The target is a TonB C-terminal domain-containing protein from Chitinophagaceae.

Target sequence: MITLSSVTLAQKDTTIQSTADSIFQKVDLEAAFPGGNAGWRKYLENNLNAEVPAVNGARPRTYTVIIQFIVDTSGNLSDFKALTNHGFGMEQEVTRVIIKGPKWEPAIHNGRKVKAFRKQPVTFQVNRE

Starting nanobody, numbered sequentially along the chain: QVQLVESGGGSVQAGGSLRLSCAASGSTSGINIMGWYRQAPGKQRELVAAITRGGSTAYADFVKGRFTISRDNAKNTVYLQMNSLKPEDTAVYYCKARRLIFDGSLPGSDYWGQGTQVTVSS

Co-folded model of the target and the binder:
């Protein structure tokens, strides 16, 4: 049985090195908008300008924008990055809405609040007129 | 059921101003976006401006700061202040209200007014 030496090596060294950066990419519970998905949907309904792509000339179709940001242990947001590049003002409008919004609920990992990345999709539906 | 009633259209000389209003009535609690489109004879309908319940605005490039959209949520009314009007602004202006059902992908319901004529003489 040779599992002893290989198990010890792979499990312990790899895990410790990846968490040394203090910003988690994989967590038990992701950072979330206050009130969860229902709160997020209501916030978008009131604040996202879904006409931005159409006003900027986007053709009729569905576009999914993905914005990455960091949520710290106090719920503050930082380091916004668009992971999509559909254009027509979409990435800027989603980023604006997230920045304008409230603090988020921090991510939870091993029972503790942690600083972590969050990737948030938002879908625009551009209709024919 | 939502009804939109536009007012404020008319004829003006170039350089003049008009203020359009659009009042929404009926089941208005879910209306998230209101705005204005226009259609000139022989042309496709085009978006002029839109505003969210939270006050975020978007304008077409041809507006170039001449028009201002605003909204009174308590009255379910959207306004378009149109300054420095040009003959090219002559069109029927339509109010649009949009109810978003936000699950990330589905379109909501769109409601349209009957339109109000704006005529700008040179």
């Amino acid at each position: 049985m040779i599992t002893l030496s290989s198990v010890t090596l792979a499990q312990k060294d790899t895990t410790i090195q990846s968490t040394a950066d203090s910003i988690f990419q994989k967590v038990d519970l992701e950072a979330a908008f206050p009130g969860g998905n229902a709160g997020w949907r209501k916030y978008l309904e009131n604040n996202l300008n879904a006409e931005v792509p159409a006003v900027n000339g986007a053709r009729p179709r569905t576009y999914t924008v993905i914005i990455q940001f960091i949520v710290d242990t106090s719920g503050n947001l930082s380091d916004f990055k668009a992971l999509t590049n559909h254009g027509f003002g979409m990435e800027q409008e989603v980023t604006r809405v997230i920045i304008k919004g409230p603090k988020w609920e921090p991510a939870i990992h091993n029972g503790r609040k942690v600083k972590a990345f969050r990737k948030q999709p938002v879908t625009f539906q551009v209709n024919r007129e | 059921q939502v009804q939109l009633v536009e007012s404020g259209g008319g004829s003006v000389q170039a350089g003049g101003s008009l203020r359009l209003s659009c009042a929404a009535s009926g089941s208005t609690s879910g209306i998230n976006i209101m705005g204005w489109y226009r259609q000139a004879p022989g042309k496709q309908r085009e978006l002029v401006a839109a505003i969210t319940r939270g006050g975020s605005t978007a304008y077409a490039d041809f507006v170039k700061g001449r028009f201002t959209i605003s909204r009174d949520n308590a009255k379910n009314t959207v306004y378009l202040q149109m300054n420095s009007l040009k003959p090219e602004d002559t069109a029927v202006y339509y109010c649009k209200a949009r109810r978003l059902i936000f699950d990330g992908s589905l379109p909501g319901s769109d409601y349209w007014g009957q339109g109000t004529q704006v005529t700008v003489s040179s």

Every structure and binding outcome here is a prediction from a modeled interface, and nothing has been measured.

## Tyrosine at 32

What's the predicted effect of N32→Y on binding? Negative. In CDR1, N32 rests against the target's helical E45 and hydrogen bonds to its backbone. The mutant has no reliable pose, but a large ring plausibly cannot reach that backbone the way a compact amide does.

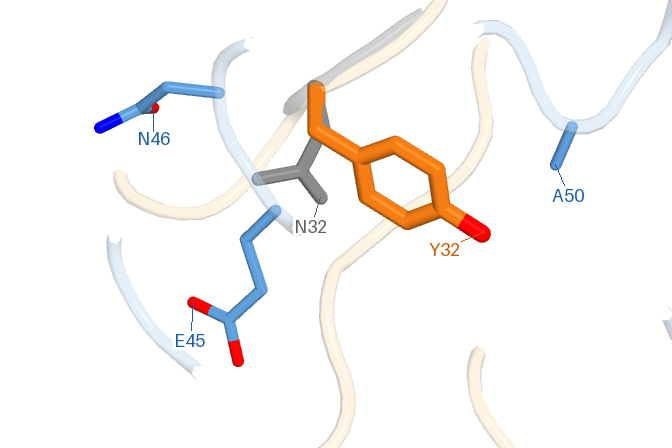
N32→Y laid onto the earlier pose near target E45, N46 and A50, with the old side chain gray, the new one orange and the target's residues blue. These views use one predicted model apiece and draw its polar contacts as dashes; the description keeps to bonds found in a majority of the models.

## Histidine at 53

Does R53→H strengthen predicted binding? No, it stays about the same. R53, in CDR2, only grazes the target's N46, while histidine packs against it. The closer contact brings no clear gain, so the working design keeps arginine.

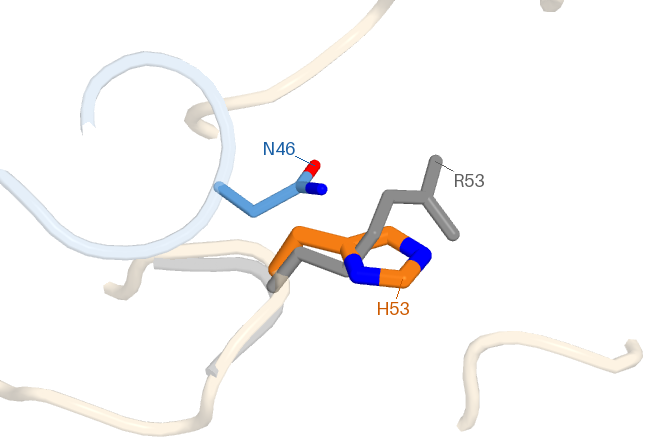
R53→H beside target N46.

## Threonine at 98

Imagine the working design with just R98→T. How would its predicted affinity compare? It is lower. R98, in CDR3, forms a salt bridge with the target's E51 and a hydrogen bond to the backbone of target Q125. Threonine is short and uncharged, which probably costs both links, although the mutant's placement is uncertain.

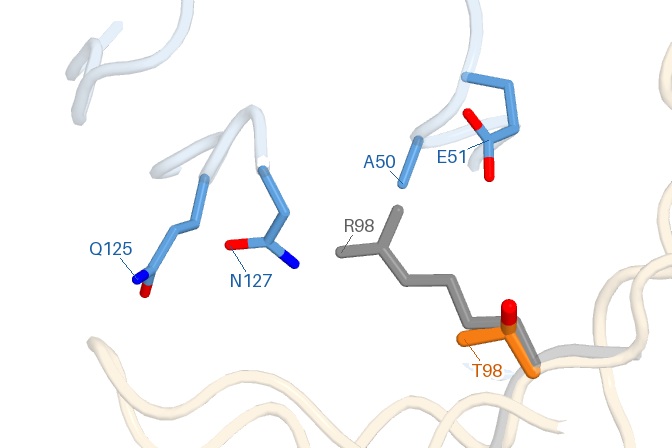
R98→T with target A50, E51, Q125 and N127.

## Phenylalanine at 100, alanine at 105

What do L100→F and S105→A, both in CDR3, do to predicted binding? They weaken it. L100 sits against the target's A50, while S105 has no consistent partner. A rigid ring may fit poorly at 100, but with two mutations and no dependable pose, neither can be singled out.

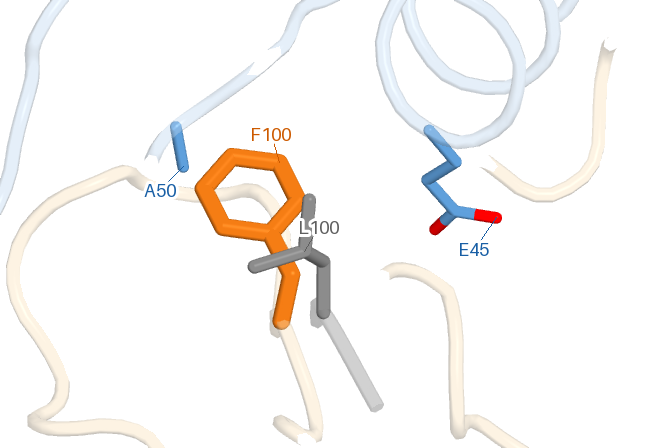
L100→F near target E45 and A50.

## Lysine at 52

Is T52→K expected to strengthen binding? No, binding gets weaker. T52, in CDR2, nestles against the target's N47 and N49, where a helix gives way to a loop. The model cannot settle on a pose with lysine, suggesting that a long, charged side chain is too much for this spot.

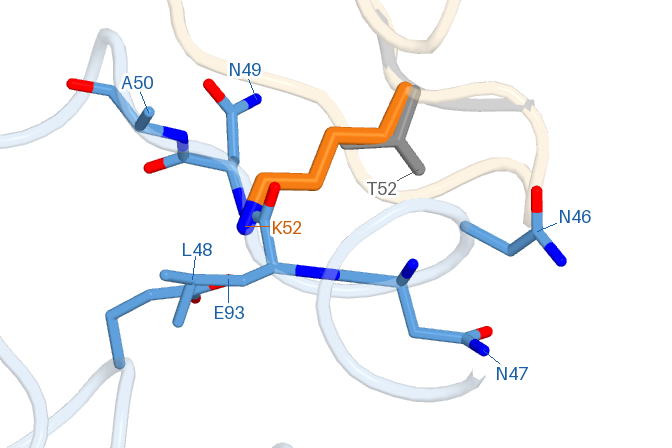
T52→K laid onto the earlier pose, with target N46 through A50 and E93.

## Leucine at 32

Suppose the only change is N32→L in CDR1. Where does predicted affinity land? Below that of the working design, and without a trustworthy pose. Leucine is close to asparagine in size, but its side chain cannot hydrogen bond to the backbone of target E45. Alongside the tyrosine result, this suggests that the amide itself matters.

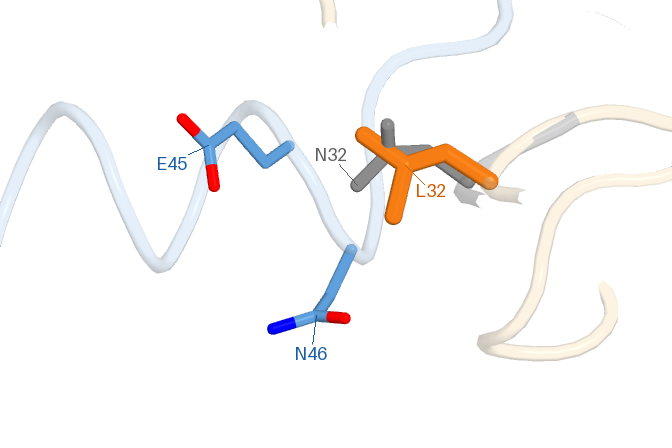
N32→L beside target E45 and N46.

## Asparagines at 52 and 58

What's the modeled effect of T52→N with A58→N? Negative. In the working design, these CDR2 residues lean on the target, T52 against N47 and N49, and A58 against the hydrophobic V52. Either amide could disturb a close fit, and the mutant's uncertain pose does not reveal which.

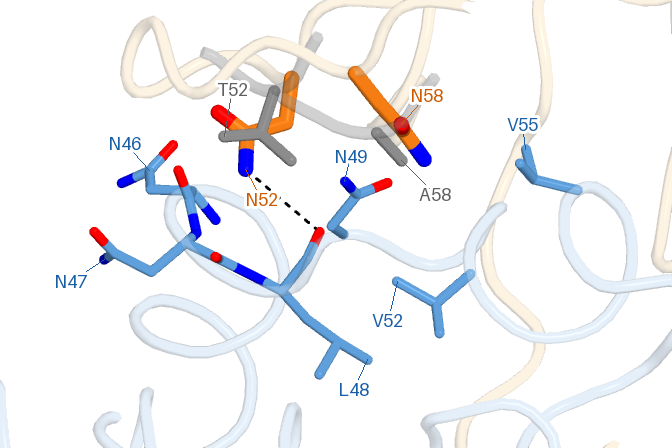
T52→N and A58→N with target N46 through N49, V52 and V55.

## Methionine at 56

Does S56→M improve predicted binding? No, it weakens it. S56, in CDR2, hydrogen bonds to the target's N49 through its backbone, and also to target R96. Methionine removes the hydroxyl and adds bulk. Either might matter, and no convincing pose emerges to separate them.

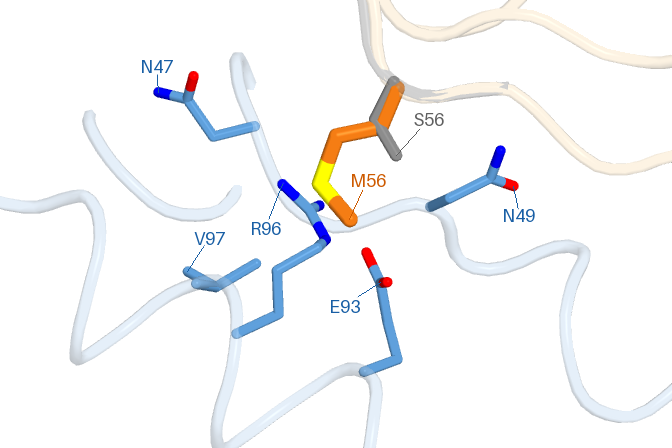
S56→M laid onto the earlier pose near target N47, N49, E93 and R96.

## Aspartate at 33, leucine at 103

Picture a mutant carrying I33→D and D103→L. How does its expected affinity compare? It is lower. I33 in CDR1 lies against the target's A50, and D103 in CDR3 just brushes target R41. The pair puts a negative charge near target E51 and removes one near R41. Both could be unfavorable, but the mutant's geometry is unresolved.

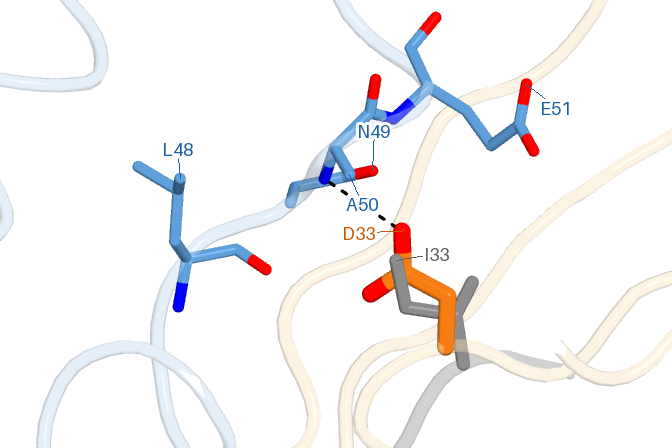
I33→D with target L48, N49, A50 and E51.

## Tryptophan at 59, arginine at 107

How do Y59→W and P107→R affect predicted binding? They lower it, leaving no clear pose. Y59 in CDR2 hardly reaches the target's V55, and P107 in CDR3 has no lasting target contact. So little contact does not explain the loss, though replacing a proline could change the loop's shape.

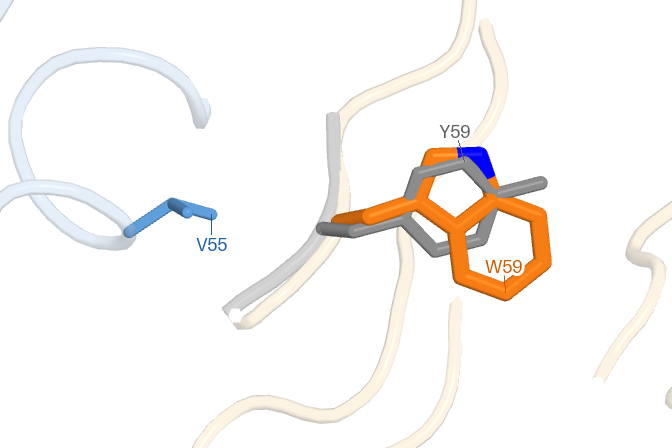
Y59→W near target V55.

## Leucine at 51, histidine at 102

Do I51→L and F102→H strengthen modeled binding? No, it gets weaker. I51 in CDR2 only skims the target's N49. F102 in CDR3 packs against target L44, E45 and L48, and its backbone hydrogen bonds to E45. A smaller, more polar ring probably suits those leucines less well, but the pose is unreliable and I51→L may contribute.

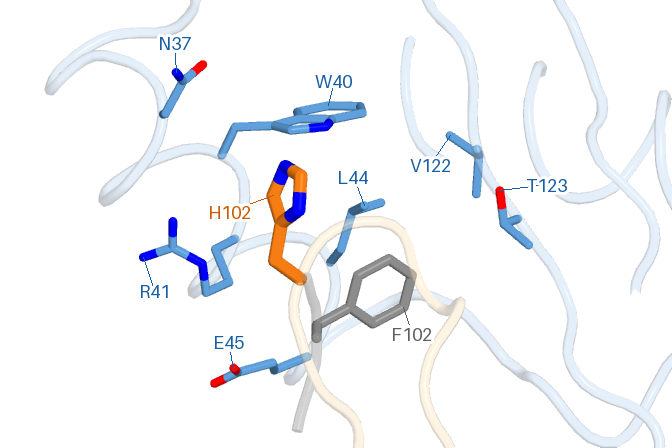
F102→H with target W40, R41, L44, E45 and V122.

## Asparagine at 58

Imagine A58→N alone. How would predicted affinity compare? It is roughly unchanged. The CDR2 residue gives up packing on the target's V52 for a faint touch on N49, and the nanobody shifts. Its N32 gains hydrogen bonds to the backbone of target L44 and L48, and its G108 gains one to target N127. Meanwhile, the binder's I33 and A50 lose packing, and S56 loses its backbone bond to target N49.

These changes apparently cancel, and A58 stays. The result also points to T52→N as the likelier problem in the earlier asparagine pair.

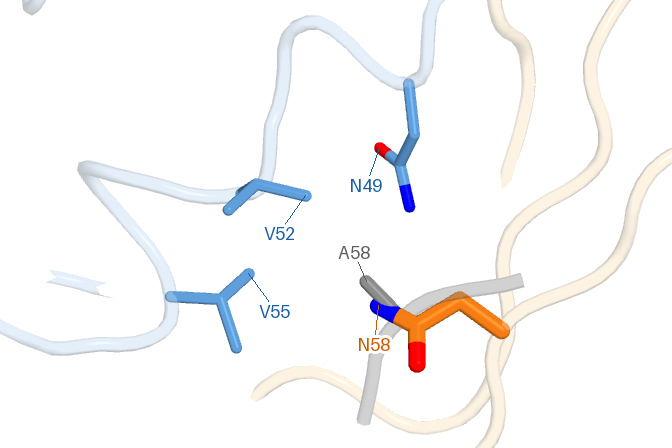
A58→N with target N49, V52 and V55.

## Arginine at 32, glutamate at 102

What's the predicted effect of N32→R with F102→E? Negative. Both original residues, in CDR1 and CDR3, hold the target's E45. Arginine replaces the compact amide, while glutamate brings a charge to target L44 and L48, next to the acidic E45. Either could hurt, and the model offers no firm pose to judge from.

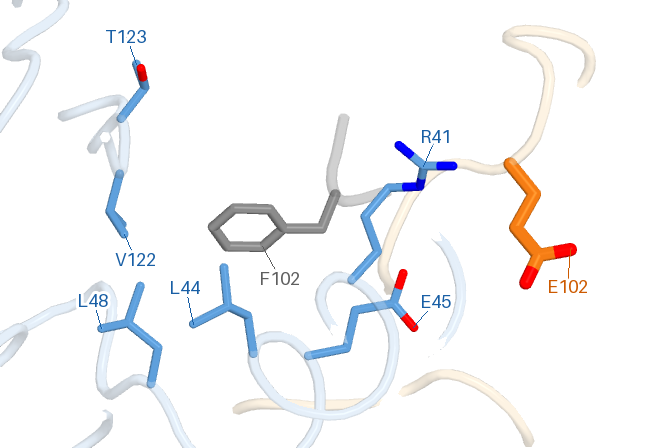
F102→E laid onto the earlier pose near target R41, L44, E45 and L48.

## Serine at 52

Does T52→S strengthen predicted binding? Yes, it does. Threonine packs on the target's N47 and N49, whereas serine keeps the N49 contact and hydrogen bonds to the N47 backbone. Dropping the methyl group probably lets the hydroxyl find that partner. Elsewhere, the binder's A58 gains packing on target V55, and its I33 leaves target A50. This mutant becomes the working design.

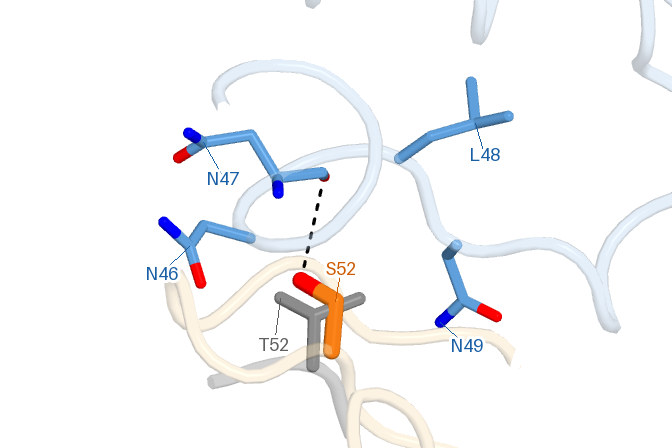
T52→S with target N46, N47, L48 and N49.

## Lysine at 101, phenylalanine at 106

Suppose the working design takes on I101→K and L106→F in CDR3. How does predicted affinity compare? It is higher, and both mutations carry forward. Position 101 only grazes the target's E45 before and after. F106 lightly touches target T123 and Q125, where leucine had no regular contact, and the binder's A58 loses its packing on target V55.

A positive charge near E45 or the ring's extra surface might help, but such slight contacts do not really explain the gain, and neither mutation is tested alone.

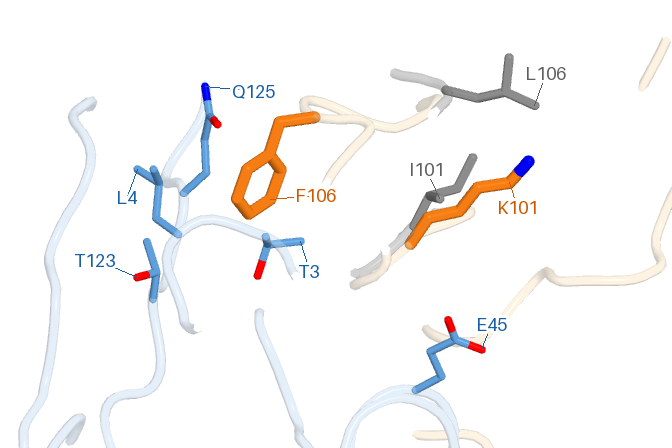
L106→F and I101→K, with the old binder laid onto the new pose, near target E45, T123 and Q125.

## Aspartate at 52

What does S52→D do to predicted binding? It weakens it sharply, and no credible pose remains. Serine sits tight against the target's N47. Aspartate is larger and charged, and cannot donate a hydrogen bond to a backbone carbonyl. Together with the lysine and asparagine mutants, this suggests a site that suits only a small, neutral residue.

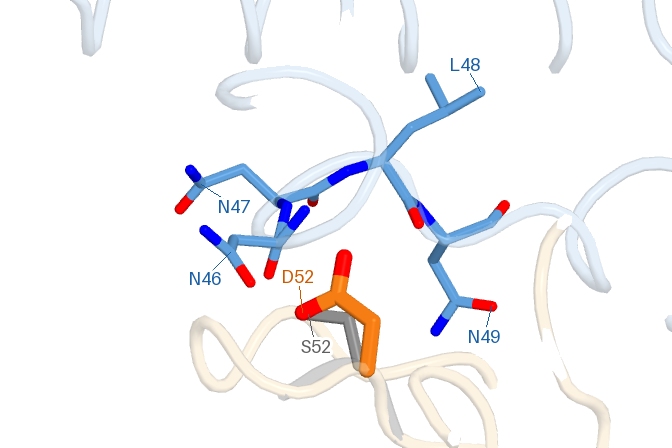
S52→D laid onto the earlier pose beside target N46 through N49.

## Alanine at 57

Is T57→A predicted to strengthen binding? Yes, and it joins the working design. Both side chains make only glancing contact with the target's N49, but the binder's R53 gains a hydrogen bond to target N46. The benefit may be indirect, with the smaller residue letting CDR2 settle differently.

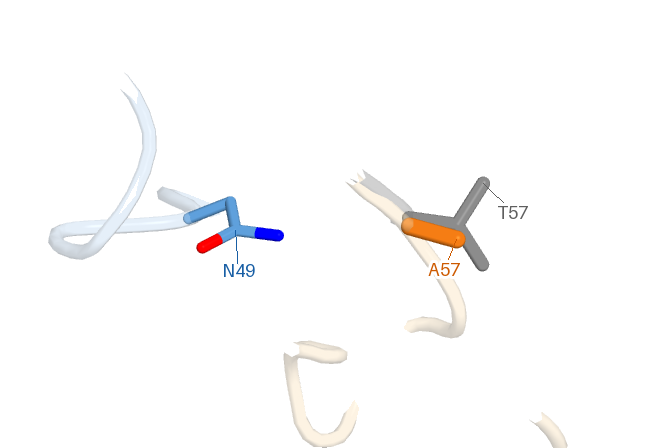
T57→A near target N49.

## Alanine at 56, isoleucine at 100

Imagine adding S56→A in CDR2 and L100→I in CDR3. How would modeled affinity compare? It is higher, so both are kept. A56 retains the backbone hydrogen bond to the target's N49 but loses the bond to target R96. Position 100 stays in marginal contact with target E45 and A50.

The contacts do not account for the gain or assign it to either mutation. They do suggest that the hydroxyl at 56 is dispensable, so methionine's problem was more likely its size.

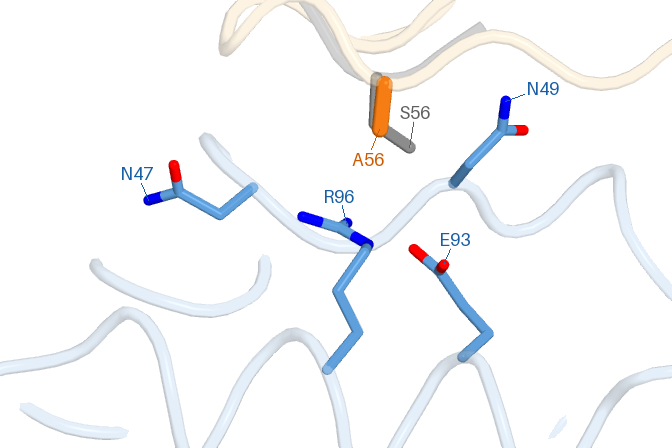
S56→A with target N47, N49, E93 and R96.

## What this target wants

The best design carries T52→S, S56→A, T57→A, L100→I, I101→K and L106→F. Its modeled interface is confident, and its predicted binding is far better than that of the starting nanobody.

Final sequence: QVQLVESGGGSVQAGGSLRLSCAASGSTSGINIMGWYRQAPGKQRELVAAISRGGAAAYADFVKGRFTISRDNAKNTVYLQMNSLKPEDTAVYYCKARRIKFDGSFPGSDYWGQGTQVTVSS

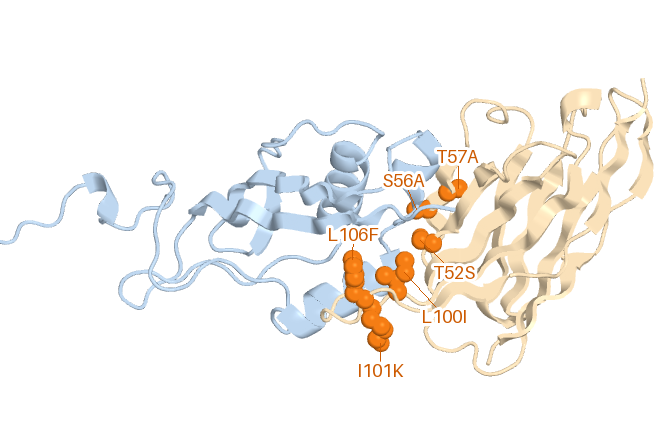
The final complex, with the target pale blue, the binder pale orange and the side chains that differ from the start as orange spheres.

The predictions favor a close, hydrogen-bonded fit along the target's helix end and loop, from E45 to N49. The binder's N32 supplies a compact amide to the E45 backbone, and S52 a small hydroxyl to the N47 backbone. Its R53 and G54 bond to target N46, and the backbones of its A50 and A56 bond to target N49. Small residues are favored at binder positions 52, 56 and 57.

On either side, the models favor hydrophobic packing: the binder's F102 against target L44 and L48, its framework L47 against target A54 and V55, and its A58 against target V52, though asparagine is tolerated at 58. Positive side chains meet the acidic residues, with the binder's R98 pairing with target E51 and its K96 with target E129. The binder's D110 also lies near E129, a possible repulsion that remains untested.

The predictions argue against bulk or charge at binder position 52, a long side chain at 56, and replacing N32 or R98. They also disfavor polar replacements for F102, though that evidence comes only from paired mutations.